The target was the GSKIP domain-containing protein from Ogataea.

Target sequence, possibly a single domain: MDQYYELQQVTREYDEGSFFSKIEVDKNELQIDLTTLECEHYIVKVCENGWYTNTSTQYFPTFESLANHISPRFQQQWLIRVNEKLHAI

Starting minibinder sequence: SMSPSMKRELYEIMEDLEEEYEEEVEEIREAGEEDVEEQIEEAEKKHRKRQEILDRILESDDPSEYYELLQ

Predicted structure:
């Protein structure tokens, strides 16, 4: 597993500003510095067991499942995006 | 997999889209224009595409795939 690649891909996918207040990859620390829409700060990492934060010992299979766990507004923004995309058809 | 609350919200979106489709078809018929059959066919194609995308999201095993499906 290339941890930096995984962190970078996720950061690119969500760096548009609607899902998080801040999402930035730190290559030196091999982590994502994440601020949720709830204004809570997390350090996010990934390993072969999955995604995790500095505040949890629980592993998540995807970044999105972790994001749903720590940020109810992430789920809301995701559903808003789905609805917008469908209405643009 | 997807949480029950998220799945419920997606079903609500599906229901809303179905109601919009039915209203669109009714409006096309009430307008009574000469190309009503063609307009209804286009509305149906749009509705099927929306349903197909939602069905794929609901069947997905990997949440990150929904983002790519909406692309």
């Amino acid at each position: 597993m290339d941890q930096y690649y995984e962190l970078q891909q996720v950061t690119r996918e969500y760096d548009e500003g609607s899902f998080f207040s801040k999402i930035e990859v730190d290559k030196n620390e091999l982590q994502i510095d994440l601020t949720t829409l709830e204004c809570e700060h997390y350090i996010v990492k990934v390993c072969e067991n999955g995604w995790y934060t500095n505040t949890s010992t629980q592993y998540f299979p995807t970044f999105e499942s972790l994001a749903n766990h720590i940020s109810p507004r992430f789920q809301q923004q995701w559903l808003i995006r789905v609805n917008e995309k469908l209405h643009a058809i | 997999s997807m949480s029950p609350s998220m799945k419920r919200e997606l079903y609500e979106i599906m229901e809303d889209l179905e109601e919009e489709y039915e209203e669109e078809v009714e409006e096309i018929r009430e307008a009574g224009e000469e190309d009503v059959e063609e307009q209804i066919e286009e509305a149906e194609k749009k509705h099927r595409k929306r349903q197909e995308i939602l069905d794929r999201i609901l069947e997905s095993d990997d949440p990150s795939e929904y983002y790519e499906l909406l692309q």

Nothing was measured in a laboratory; every structure and every effect was a computational prediction.

The first candidate carried I53→L in the binder's second helix, where the isoleucine had rested against target L86. In this binder, the substitution did not appreciably alter predicted binding, and it was not kept. The leucine also met L86, although binder L17 and R50 changed their contacts with target H87. The two similarly sized aliphatic side chains appeared interchangeable here.

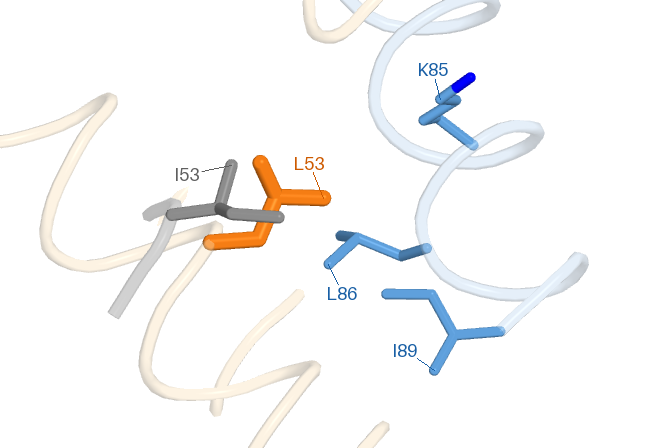
I53→L is shown near target K85, L86 and I89, with the old side chain in gray, the new one in orange and target residues in blue. Here and below, any dashes link polar atoms that lie close in one sampled model; the discussion ignores those that don't recur across predictions.

K49→T/I53→F/L70→I replaced two second-helix residues lying against target I89 and L86, respectively, and a third-helix leucine touching target W78, V82 and K85. Put simply, the binder was predicted to stick much as before, so the starting design remained the running best. T49 still met I89, F53 reached target K85 as well as L86, and I70 exchanged K85 for target R81. Hydrogen bonds to target H87 were lost, but the preserved nonpolar packing may have been enough to hold the interface.

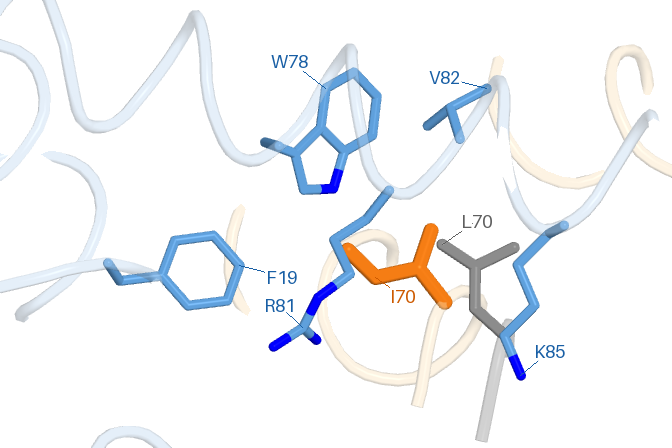
L70→I is shown among target F19, W78, R81, V82 and K85.

L10→K/R50→N changed a first-helix leucine touching target L79 and a second-helix arginine that hydrogen-bonded to the backbone of target L86 and H87 while lying against L86 and I89. Carrying this pair, the binder was predicted to bind worse than the running best, and both were discarded. Neither new residue held a steady target contact, and the binder shifted position. Placing a charge beside a nonpolar patch and removing arginine's long reach were both plausible causes.

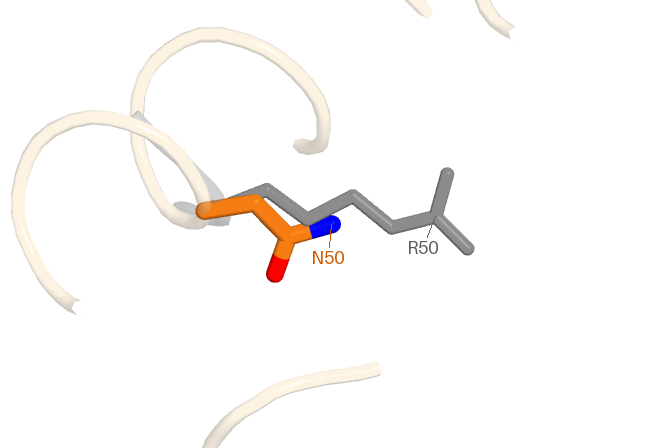
R50→N is shown with the old binder laid onto the new pose and no target residue close enough to draw.

In K49→R/L54→S/Q71→R, the original second-helix residues had touched target I89 and L86, respectively, and the terminal glutamine had made a backbone hydrogen bond to target K85. In this binder, the substitutions left modelled binding about the same and were not retained. R49 and S54 only grazed their partners, whereas R71 formed a salt bridge with target E13. The new charge pair may have offset the lost packing.

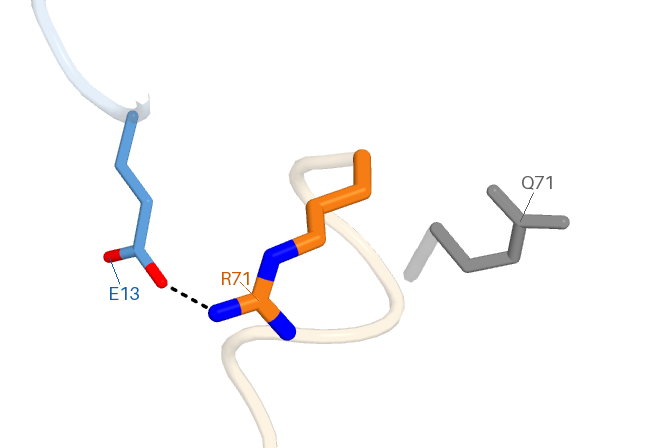
Q71→R is shown with target E13.

M6→F/E9→G/P63→Y altered the first and third helices. Binder M6 had lain against target Q75, W78 and L79, and E9 against L79, while P63 had only brushed target T62, E64 and W78. Together, the substitutions made the binder stick more tightly in the prediction, and this candidate became the running best. F6 kept the methionine's partners, G9 scarcely reached L79, and Y63 settled against E64 and W78. Binder S3 also gained a hydrogen bond to Q75, and binder I13 reached target V82 and N83. The aromatic rings probably covered W78 more fully, although no single substitution could be credited.

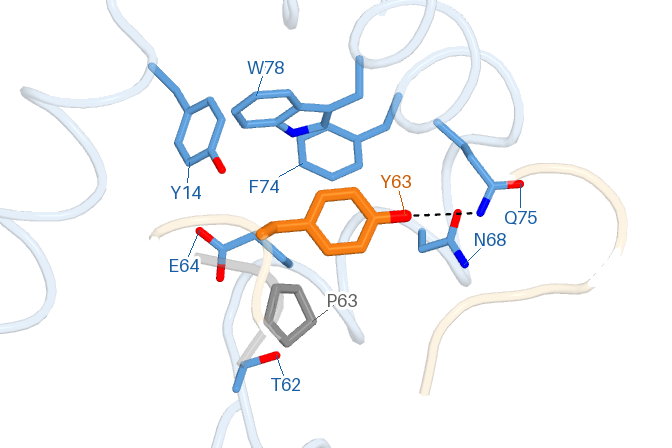
P63→Y is shown with nearby target residues, including T62, E64, N68 and W78.

Y66→A removed a third-helix ring that by then made only glancing contact with target W78. Carrying Y66→A, the binder was computed to bind better than the running best, and the substitution was carried forward. Despite its size, the alanine sat against W78, and binder L69 gained contacts with target V82 and K85, while binder I13, I57 and L70 lost V82. The smaller side chain may have let the helix seat more closely.

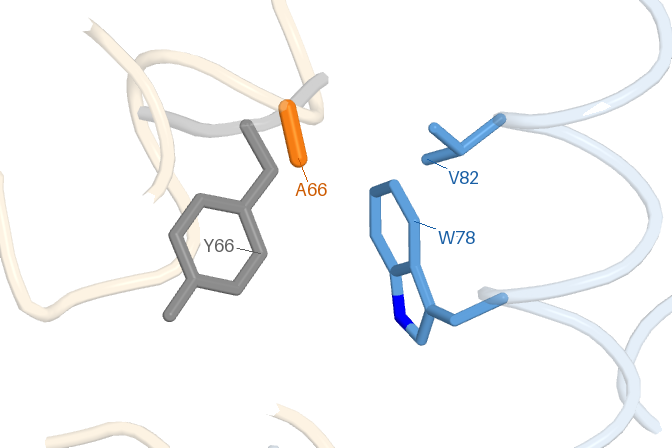
Y66→A is shown beside target W78 and V82.

F6→A truncated the first-helix phenylalanine that spanned target Q75, W78 and L79. In this binder, the substitution reduced predicted binding, so F6 stayed. The alanine reached only Q75, and binder Y67 and L70 lost contact with target W78 and F19, respectively. Position 6 apparently needed enough nonpolar bulk to cover W78 and L79, as both methionine and phenylalanine had done.

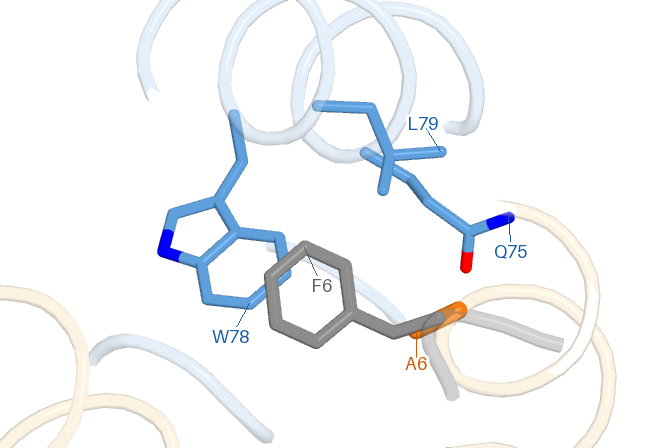
F6→A is shown with target Q75, W78 and L79.

E20→L/K46→L/L69→W changed one residue in each helix. Binder E20 had hydrogen-bonded to target H87, K46 had touched target I89, and L69 had nestled against target V82, K85 and L86. Put simply, the combination was predicted to make the binder stick far less tightly, and it was rejected. L46 and W69 retained their predecessors' partners, but L20 hardly reached H87, and binder L17 and R50 no longer lay against that histidine. Loss of the polar anchor at H87 was one likely cause, and crowding by the tryptophan was another.

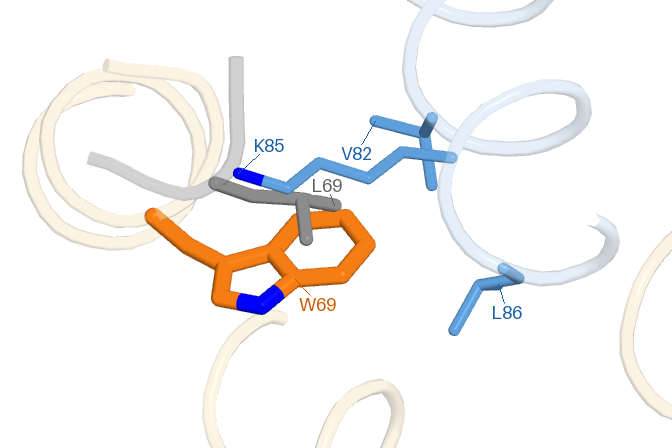
L69→W is shown beside target V82, K85 and L86.

I13→L moved the branch point of a first-helix side chain that touched target N83. With this substitution, the binder was expected to bind like the running best, which was left in place. L13 kept the contact with N83, suggesting that either aliphatic shape fitted. Binder L17 lost its contacts with target L86 and H87 at no evident cost.

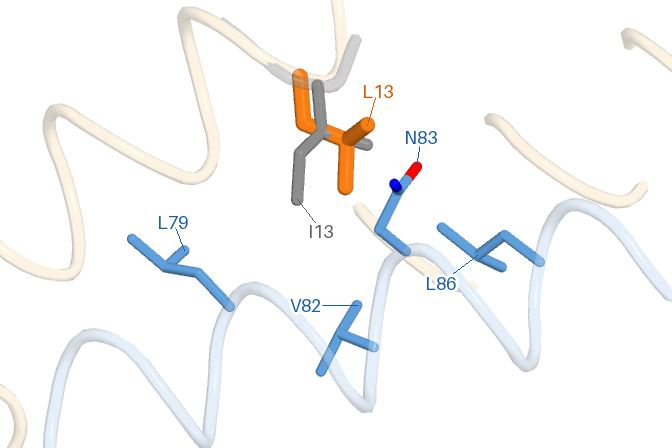
I13→L is shown near target L79, V82, N83 and L86.

L10→A/R50→L/L70→G involved all three helices. Binder L10 had touched target L79, R50 had engaged target L86, H87 and I89 through packing and hydrogen bonds to the backbone, and L70 had lain against target F19, W78 and R81. In this binder, the substitutions sharply reduced predicted binding and were dropped. The binder could not be placed reliably on the target, so no new contacts could be assigned. Shrinking two leucines, removing arginine's hydrogen bonds and putting a flexible glycine in a helix could each have contributed.

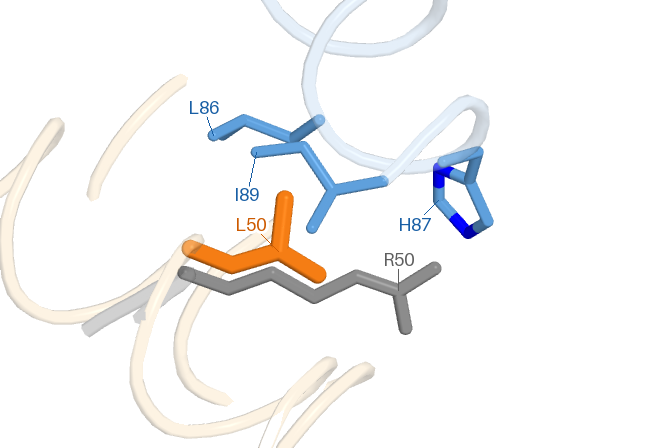
R50→L is shown near target L86, H87 and I89, with the variant laid onto the earlier design's pose.

K49→E/Y67→F reversed the charge of a second-helix residue touching target I89 and removed the hydroxyl from a third-helix ring touching target E13 and W78. The pair made the modelled binder stick more tightly, and it became the running best. E49 still met I89, while F67 kept the tyrosine's partners and added target Y14. The less polar ring may have suited these aromatic neighbours, but a contribution from the charge reversal could not be excluded.

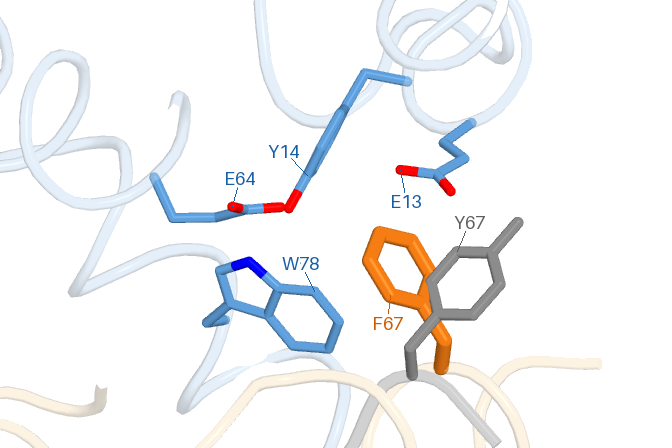
Y67→F is shown among target E13, Y14, E64 and W78.

F67→M put a flexible chain in place of the binder ring lying against target E13, Y14 and W78. Carrying F67→M, the binder was predicted to bind about as well as the running best, and F67 was retained. Methionine reached the same partners, while binder L10, I13 and L70 gained contact with target V82 and binder L69 lost it. The site seemed to call for nonpolar reach more than for an aromatic ring as such.

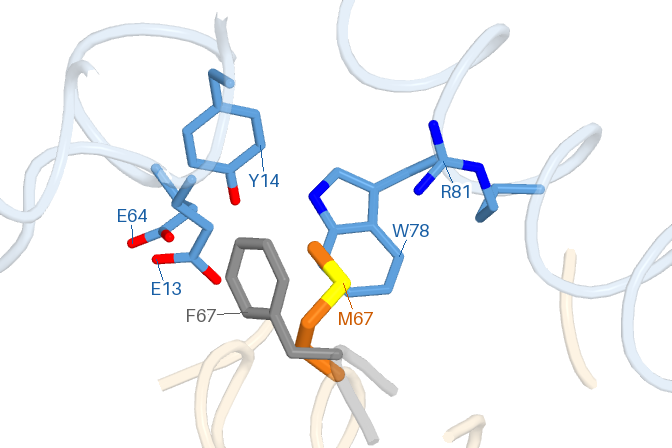
F67→M is shown with target E13, Y14, E64, W78 and R81.

Y63→R replaced the third-helix tyrosine that rested on target E64 and W78 and hydrogen-bonded to target N68. In this binder, the substitution greatly reduced computed binding and was not adopted. The arginine only skimmed E64, forming no salt bridge despite their opposite charges. Because it was the sole substitution, the result pointed to the tyrosine's ring packing, its hydrogen bond or both as important supports of the interface.

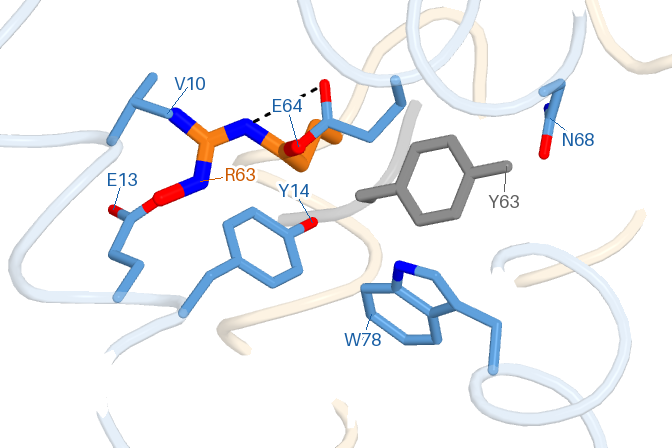
Y63→R is shown with surrounding target residues, including Y14, E64, N68 and W78.

L70→Y enlarged the third-helix residue that fitted against target F19, W78 and R81. Put simply, it was predicted to make the binder stick far less tightly, so the leucine stayed. The tyrosine hydrogen-bonded to the backbone of target R81 and V82 and lay against those residues and K85, but it no longer met F19 or W78. Binder L69 also lost target L86. The ring was probably too large for the leucine's niche, and the new hydrogen bonds apparently did not compensate.

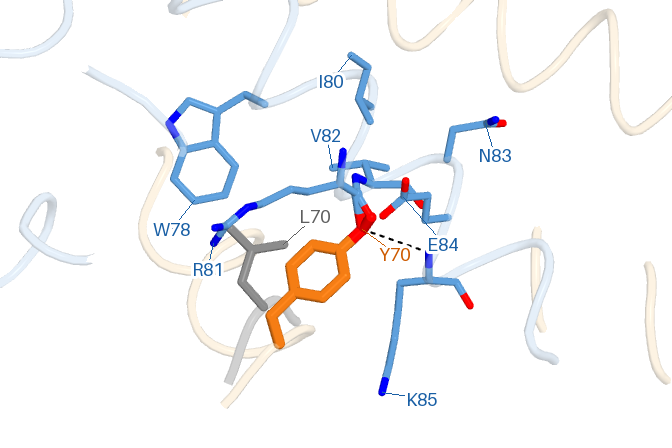
L70→Y is shown with nearby target residues, including W78, R81, V82 and K85.

L54→F/L69→K exchanged a second-helix leucine touching target L86 and a third-helix leucine touching target V82, K85 and L86. Carrying both, the binder was expected to bind far worse than the running best, and neither was kept. Neither new side chain maintained contact with the target, and binder E49, A66 and F67 lost target I89, W78 and E13, respectively. Lysine may have been ill suited to a largely nonpolar patch beside the positive K85. Position 54 had earlier accepted serine in combination, so any harm from phenylalanine more likely came from its bulk than from the lost contact.

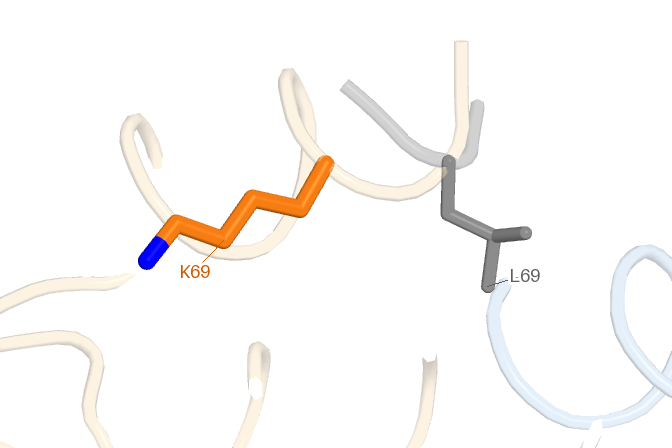
L69→K is shown with the old binder superimposed on the new pose and no target residue near enough to draw.

Y63→F/F67→L/L70→V trimmed three side chains on the third helix. Y63 had engaged target E64, N68 and W78, F67 had met target E13, Y14 and W78, and L70 had touched target F19, W78 and R81. In this binder, the substitutions strongly reduced predicted binding and were set aside. All three new residues still touched W78, but F63 lacked the hydrogen bond to N68, L67 lost E13 and Y14, and V70 gave up F19 while gaining target V82 and K85. Contact with W78 thus seemed insufficient without its neighbours, although the loss could not be apportioned among the substitutions.

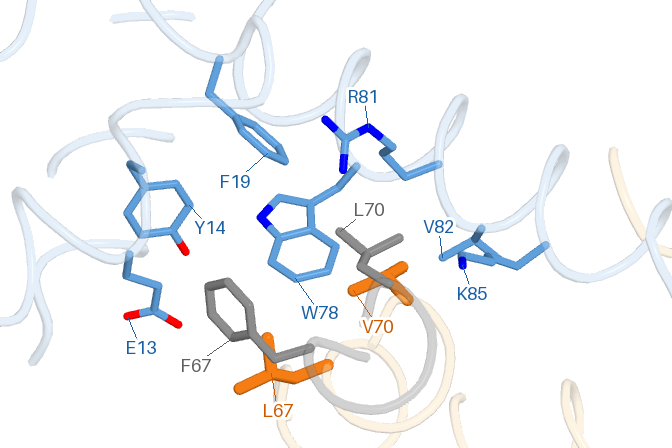
L70→V and F67→L are shown among target E13, Y14, F19, W78, R81, V82 and K85.

The best design overall carried M6→F/E9→G/K49→E/P63→Y/Y66→A/Y67→F. It was predicted to bind far better than the starting design, and its interface was modelled with confidence.

Final minibinder sequence: SMSPSFKRGLYEIMEDLEEEYEEEVEEIREAGEEDVEEQIEEAEKKHRERQEILDRILESDDYSEAFELLQ

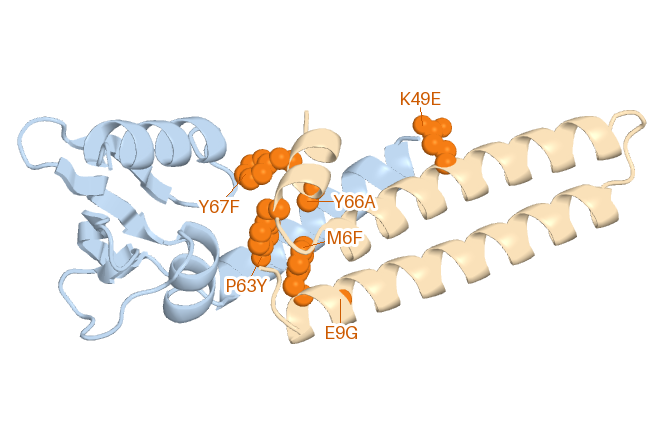
The whole final complex is shown with the target in pale blue, the binder in pale orange and side chains differing from the start as orange spheres.

Taken together, the predictions favored a binder that surrounded target W78 with closely fitted side chains. On the binder, this meant a large nonpolar residue at position 6, a tyrosine at 63 that also reached target N68, a small alanine at 66, and phenylalanine or methionine at 67 extending to target Y14. Leucine suited position 70, beside target F19, and position 69, against target V82, K85 and L86. Along the same target helix, binder L10 covered target L79, while binder E20 and R50 supplied hydrogen bonds around target H87, although these three positions and position 69 were varied only in combinations.

Binder positions 13, 49, 53 and 71 were more permissive. The clearest changes to avoid were alanine at 6, arginine at 63 and tyrosine at 70, each of which lowered predicted binding alone. The combined substitutions further argued against placing lysine at the nonpolar contacts of positions 10 and 69, removing the polar side chains at 20 and 50, and trimming positions 63, 67 and 70 together.